The target was a type II toxin-antitoxin system RelE/ParE family toxin from Betaproteobacteria.

Target sequence: MISTRLHPAARREIRRAFEWYLQEAGPRIAAGFLDDFEQTLALLKNHPEIGEPGGSNTRRLIFQRYPYTVVYRLKDEALEVVAIAHHSRQPEYWAGRL

Starting nanobody (VHH), numbered sequentially along the chain: EVQLLESGGGLVQPGGSLRLSCAASGFIQEGAWMSWVRQAPGKGPEWVSGIVQLLDSTYYAASVKGRFTISRDNSKNTLYLQMNSLRAEDTAVYYCARITSQSLGNGFDPRGQGTLVTVSS

All structures and binding outcomes described here were computed rather than measured.

L55E+Y59I left the binder's predicted hold on the target far looser than that of the starting design. In the binder's CDR2, L55 had packed against target I14, R15 and F18, while Y59 had lain against target F18, E19 and L22 and hydrogen-bonded to E19. The variant could not be placed reliably on the target. A charge on this largely nonpolar patch and the loss of an aromatic ring were both plausible causes.

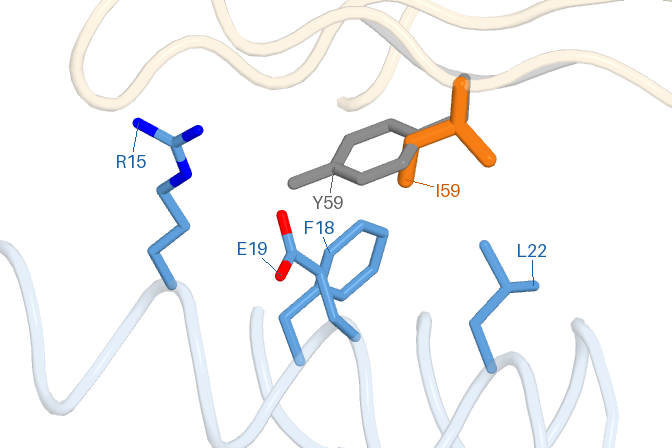
Y59I laid onto the earlier design's pose near target R15, F18, E19 and L22, with the old side chain gray, the new one orange and target residues blue. Only one of the repeated predictions is pictured each time, with dashes for its possible hydrogen bonds; the text goes by what most predictions agree on, which may be fewer bonds.

S57H+L104N was predicted to be roughly affinity-neutral. Binder H57 rested against target R15, which the serine had only grazed, whereas N104 in CDR3 gave up the leucine's packing against target P27 and R28. Elsewhere, binder G31 gained a backbone hydrogen bond to target E38, binder L54 reached target L6, and binder Y59 left target L22. Gains and losses may have cancelled.

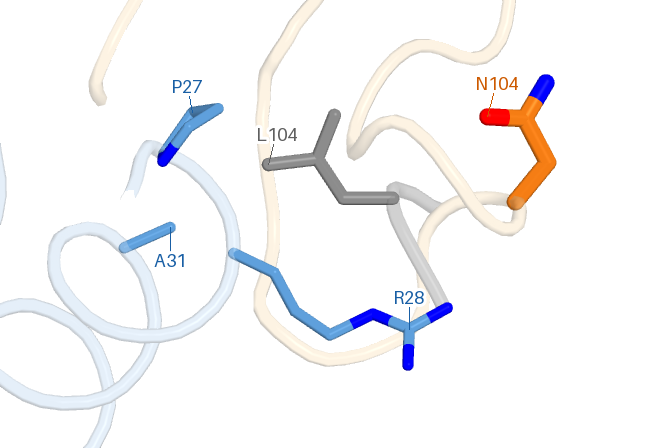
L104N beside target P27, R28 and A31.

Predicted binding with G31I improved greatly. The glycine in CDR1 had scarcely reached target L34 and E38, but the isoleucine packed against both and against target F37. A branched hydrocarbon side chain probably filled vacant space along this helix and buried its nonpolar surface. The variant became the running best.

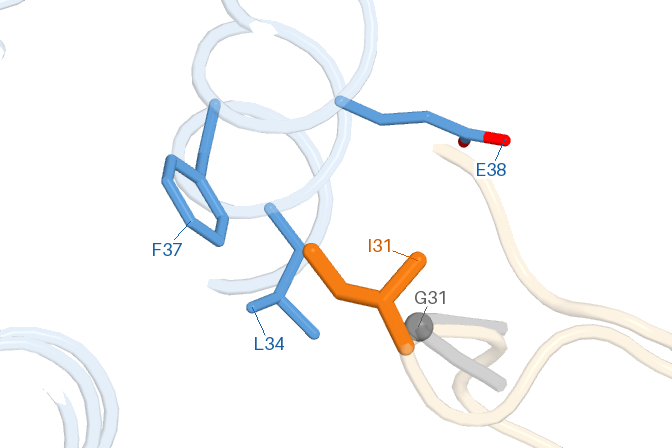
G31I with target L34, F37 and E38.

With G105F in place, the target was predicted to be engaged about as well as by the running best. The CDR3 glycine had only brushed target R28, and the new ring lay against target P27 and R28. Binder L104 lost its own contact with P27, however, suggesting that one hydrophobic group had merely taken over from another.

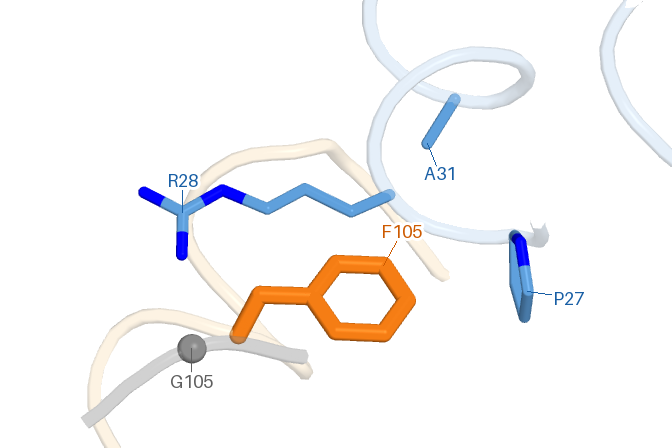
G105F near target P27, R28 and A31.

The L54I variant was compared with the running best, and its predicted binding was judged far worse. This CDR2 residue kept its backbone hydrogen bond to target R11 and added packing against target L6, while binder Y59 lost target L22. That loss had been tolerated in S57H+L104N, so the contacts did not explain the result. Branching next to the backbone may have suited the loop poorly.

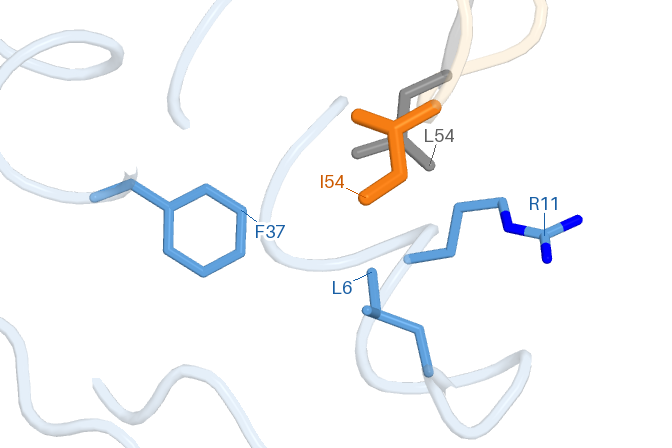
L54I with target L6, R11 and F37.

L55M left the modelled hold on the target looser than that of the running best. Methionine met the same target residues as leucine, I14, R15 and F18, and binder L54 gained contact with target F37. No lost contact accounted for the decline, although a more flexible chain may have fitted this patch less snugly than leucine.

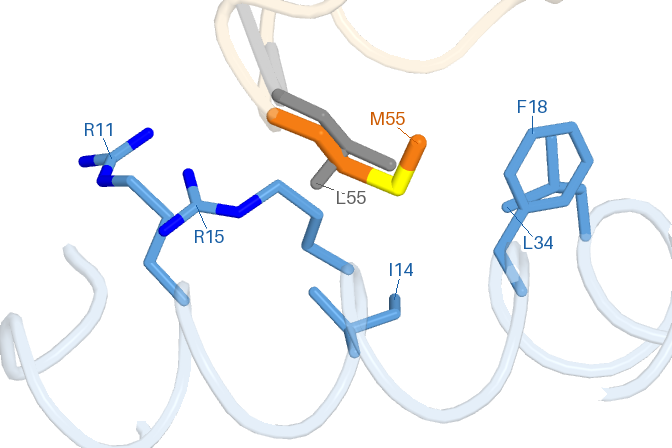
L55M among target R11, I14, R15, F18 and L34.

L54W+T100V was predicted to be strongly affinity-reducing. Binder W54 kept the backbone bond to target R11 and spread over target L6, I14 and F37, while position 100 in CDR3 stayed peripheral. Binder I99 gained target A31, but binder I31 lost target F37, binder L55 lost target F18, and the salt bridge from binder R98 to target E38 broke. The bulky indole may have displaced its neighbours, though neither change was tested alone.

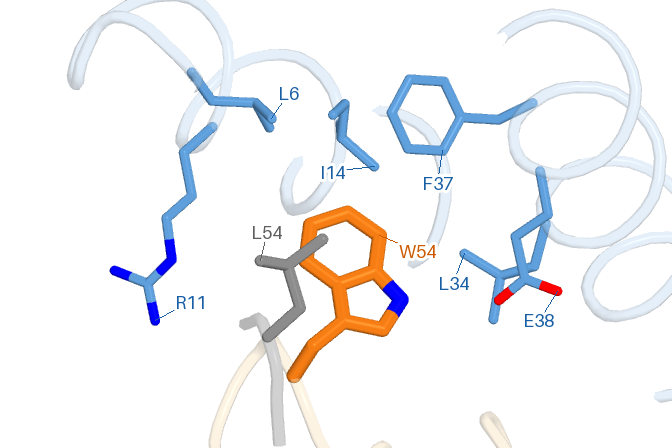
L54W among target L6, R11, I14, L34, F37 and E38.

Computed binding with W33Y+S101K held near the level of the running best. In CDR1, Y33 covered target F18, L22, P27 and A31 as tryptophan had. In CDR3, K101 exchanged the serine's backbone bond to target D35 for one to target R28 and brought a positive charge close to target R65. Any repulsion may have been offset by a new salt bridge from binder R98 to target D35 and by binder I99 settling against target P27 and A31.

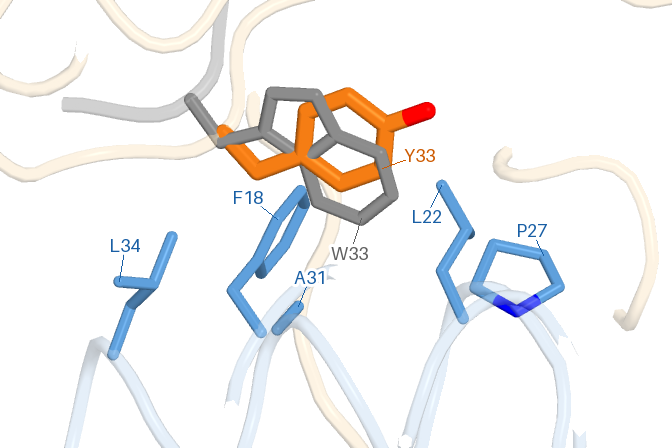
W33Y with target F18, L22, P27, A31 and L34.

With R98G+L104D in place, modelled engagement of the target roughly matched that of the running best. Neither new CDR3 residue made a lasting contact, so the salt bridge to target E38 and the packing against target P27 and R28 disappeared. The binder shifted, shedding some contacts of its I31 and W33 while its L54 reached target I14 and F37 and its A32 met target E38. This rearrangement may have compensated.

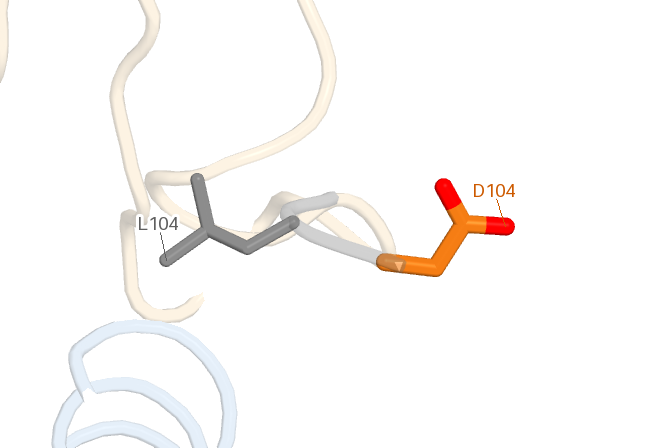
L104D with the old binder laid onto the new pose and no target residue near enough to draw.

The S101H+G105N variant was set against the running best, and its computed binding was worse. Binder H101 retained the backbone bond to target D35 and added packing against target R28 and G32. Binder N105 hydrogen-bonded to R28, which glycine had hardly touched. These CDR3 gains coincided with loss of the backbone bond between binder L54 and target R11, which may have outweighed them.

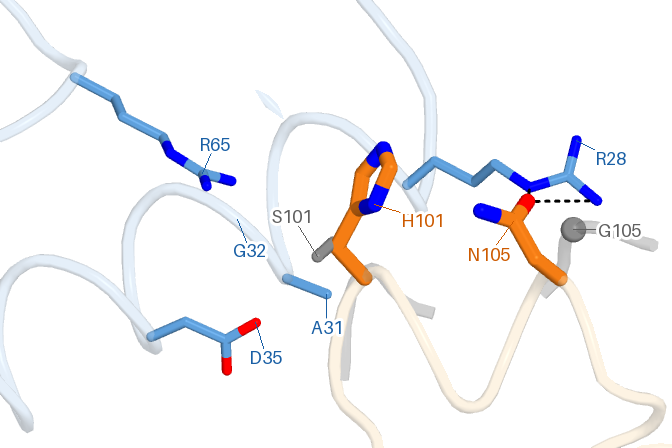
S101H+G105N near target R28, A31, G32, D35 and R65.

I31F loosened the binder's predicted hold relative to the running best. The phenylalanine kept target F37 and E38 but traded target L34 for L41, and binder L55 gained a backbone bond to target R15. Taken with the glycine comparison, this suggested that the site favored a medium-sized aliphatic group able to sit against target L34.

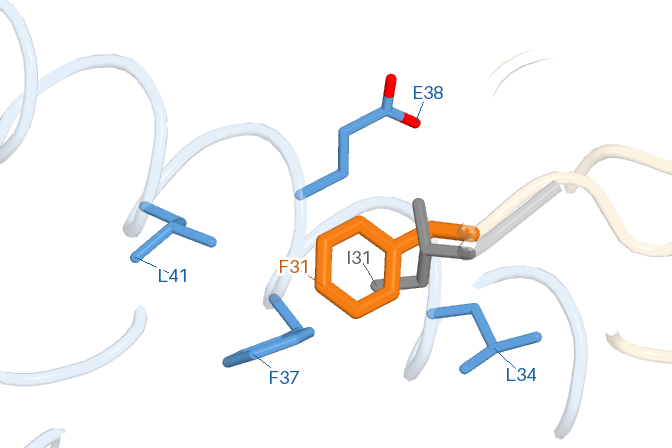
I31F with target L34, F37, E38 and L41.

W33M+S57Y was classed as affinity-reducing in the predictions. Binder M33 retained target F18 and P27 but lacked the tryptophan's contacts with target L22 and A31. Binder Y57, far larger than the serine, covered target F18, E19 and L22, while binder Y59 lost its contacts with the first two. Despite new backbone bonds to target R15, reduced coverage at position 33 or competition between the tyrosines could have been costly.

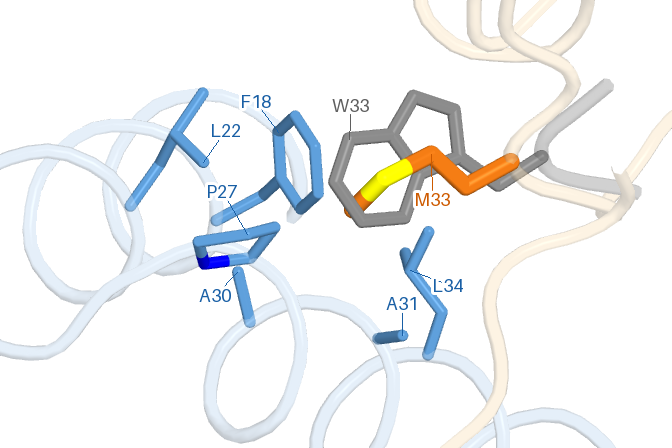
W33M among target F18, L22, P27, A30, A31 and L34.

Predicted binding with L55Q worsened sharply. The leucine had sat against target I14, R15 and F18, whereas the glutamine variant yielded no dependable bound arrangement. As a single change, it isolated the importance of binder position 55. A polar amide is expensive to remove from water and was probably a poor partner for this hydrophobic surface.

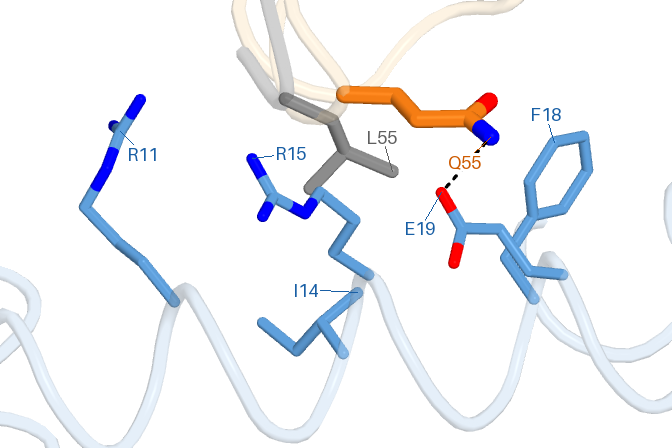
L55Q near target R11, I14, R15, F18 and E19.

With Q29Y+L104D in place, the target was predicted to be engaged far less well than by the running best. In CDR1, Y29 lost the glutamine's light touch on target E38. Binder D104 only skimmed target R28, where leucine had packed against both it and target P27. Because L104D had been tolerated alongside R98G, the tyrosine was a possible culprit, but the modest contact losses did not settle the matter.

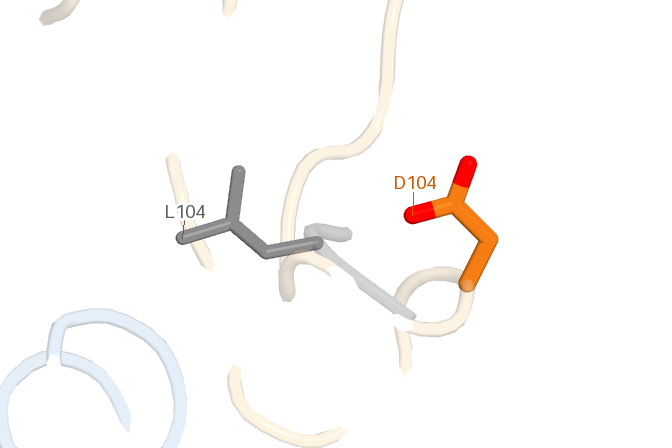
L104D after laying the old binder onto the new pose, with no target residue within drawing distance.

The W33I+L55T variant was assessed against the running best, and its expected binding was far worse. No reliable complex was obtained. Binder W33 and L55 had both contacted target F18 and between them covered target I14, R15, L22, P27 and A31. Two smaller side chains, one of them polar, probably could not span this surface, although their separate effects were unresolved.

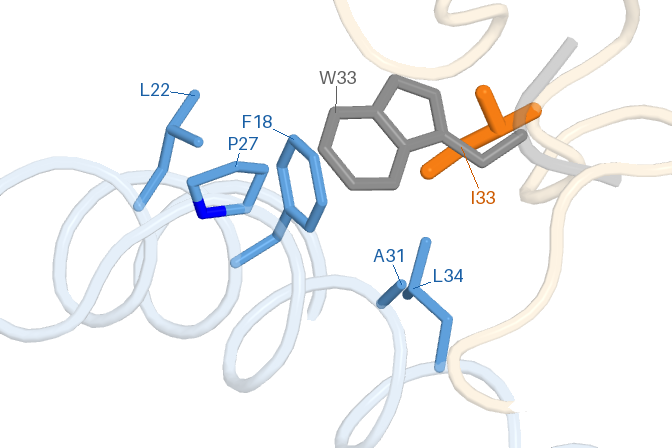
W33I near target F18, L22, P27, A31 and L34.

Q29N+S101E left the predicted hold on the target tighter than that of the running best. Binder N29 hydrogen-bonded to target E38, which glutamine had only grazed. Binder E101 kept the backbone bond to target D35, packed against target R28 and G32, and formed salt bridges with target R28 and R65. Together these gains apparently outweighed the nearby negative charge of D35. Both changes were carried forward with G31I.

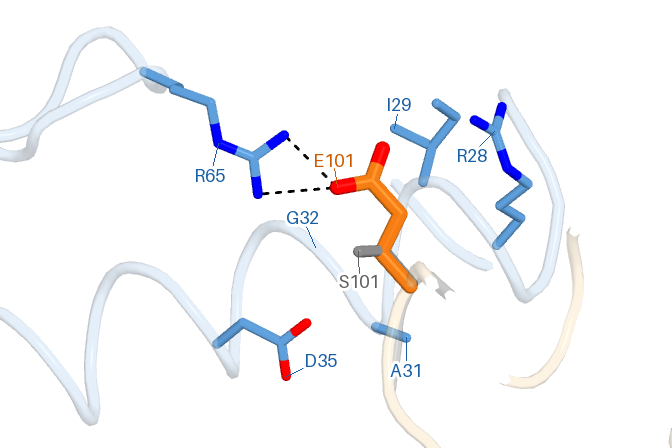
S101E among target R28, I29, A31, G32, D35 and R65.

Y59R+E101Y was computed to be approximately affinity-neutral. Binder R59 kept target L22 but lost target F18 and E19, and binder W33 and framework W47 also shed contacts. Binder Y101 gave up the glutamate's salt bridges, kept its packing and made backbone bonds to target R28 and D35. Relief of the repulsion with D35 may have helped balance the losses. The running best was unchanged.

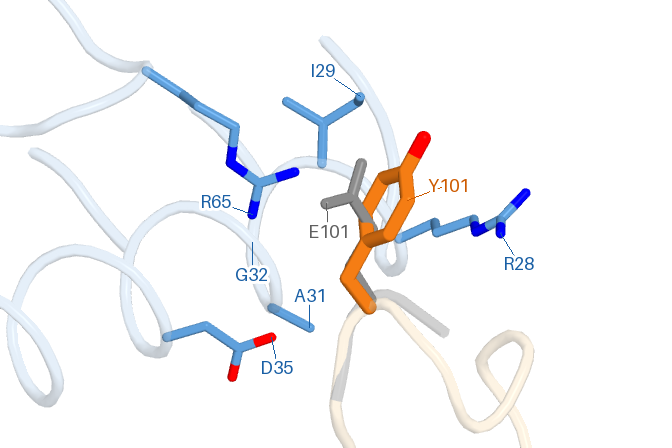
E101Y with target R28, I29, A31, G32, D35 and R65.

Modelled binding with W33F+E101Y improved. Binder F33 preserved the tryptophan's contacts with target F18, L22, P27 and A31, losing only L34. In place of the glutamate's salt bridges, binder Y101 hydrogen-bonded to target R65, lay against target R28, I29, G32 and R65, and made backbone bonds to target R28 and D35. Binder R98 gained a salt bridge to D35, and binder I99 reached target P27 and A31 as binder L104 left P27. The same shifts had accompanied W33Y+S101K, so a smaller ring at position 33 may have let CDR3 settle differently. Neither change was isolated, and both entered the running best.

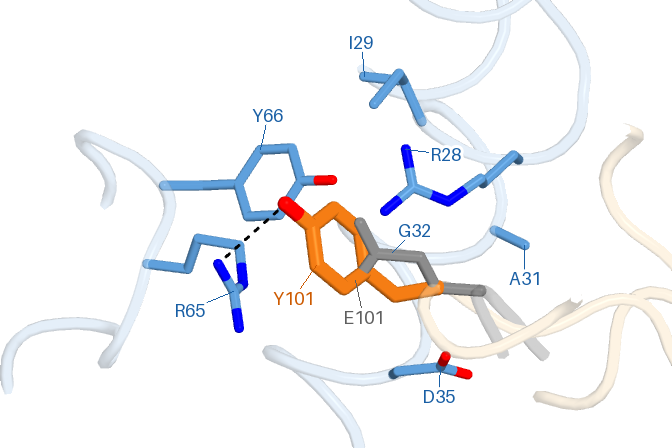
E101Y among target R28, I29, A31, G32, D35, R65 and Y66.

With V52L in place, predicted engagement was about equal to that of the running best. This CDR2 residue touched target F18 and L34 before and after. Binder L54 gained target I14 and binder L55 formed a backbone bond to target R15, but L55 lost target F18 and binder F33 lost target L22 and P27. The added bulk seemed only to redistribute the packing, and valine was retained.

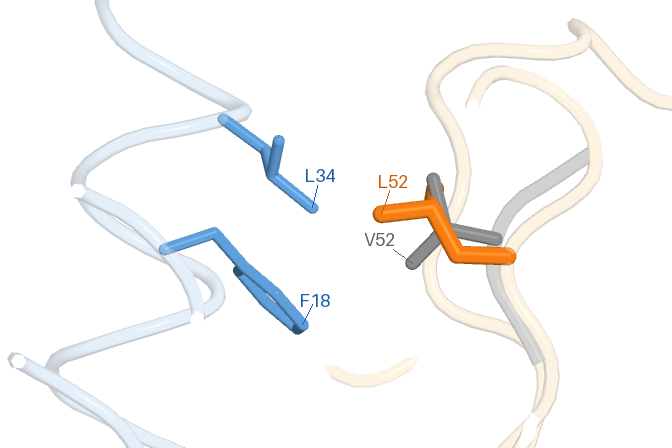
V52L beside target F18 and L34.

The best design overall carried Q29N+G31I+W33F+S101Y. It was predicted to bind far better than the starting design, with a confidently modelled interface.

Final sequence: EVQLLESGGGLVQPGGSLRLSCAASGFINEIAFMSWVRQAPGKGPEWVSGIVQLLDSTYYAASVKGRFTISRDNSKNTLYLQMNSLRAEDTAVYYCARITYQSLGNGFDPRGQGTLVTVSS

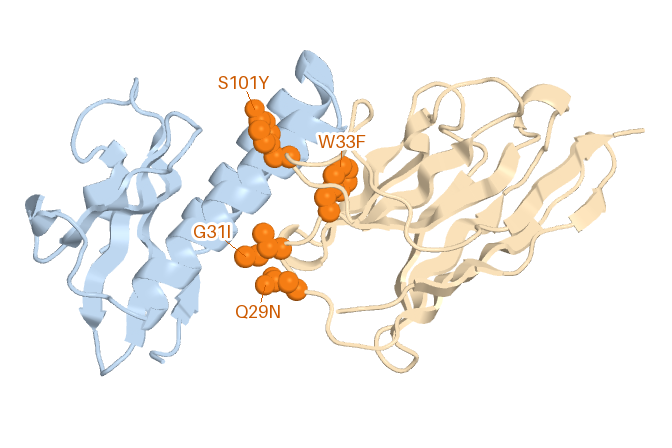
The whole final complex, with the target pale blue, the binder pale orange and side chains that differ from the start as orange spheres.

Overall, the predictions favored closely fitted hydrophobic side chains across the target's helices. The clearest preferences in the binder were isoleucine at 31, against target L34, F37 and E38, leucine at 55, against target I14, R15 and F18, and leucine at 54, with its backbone bond to target R11. Evidence from paired changes supported an aromatic ring at binder position 33, which shared the surface around target F18 and L22 with binder W47, V52 and Y59. Around this core, the favored design had polar partners for target D35 and E38 in binder N29 and R98, and a tyrosine at 101 facing target R28 and R65, where glutamate was also accommodated. Binder positions 52, 98, 104 and 105 tolerated at least some changes. The predictions disfavored polar residues or methionine at 55, isoleucine at 54, and glycine or phenylalanine at 31, as well as the combinations that placed tryptophan at 54, tyrosine at 29 or a nonaromatic residue at 33.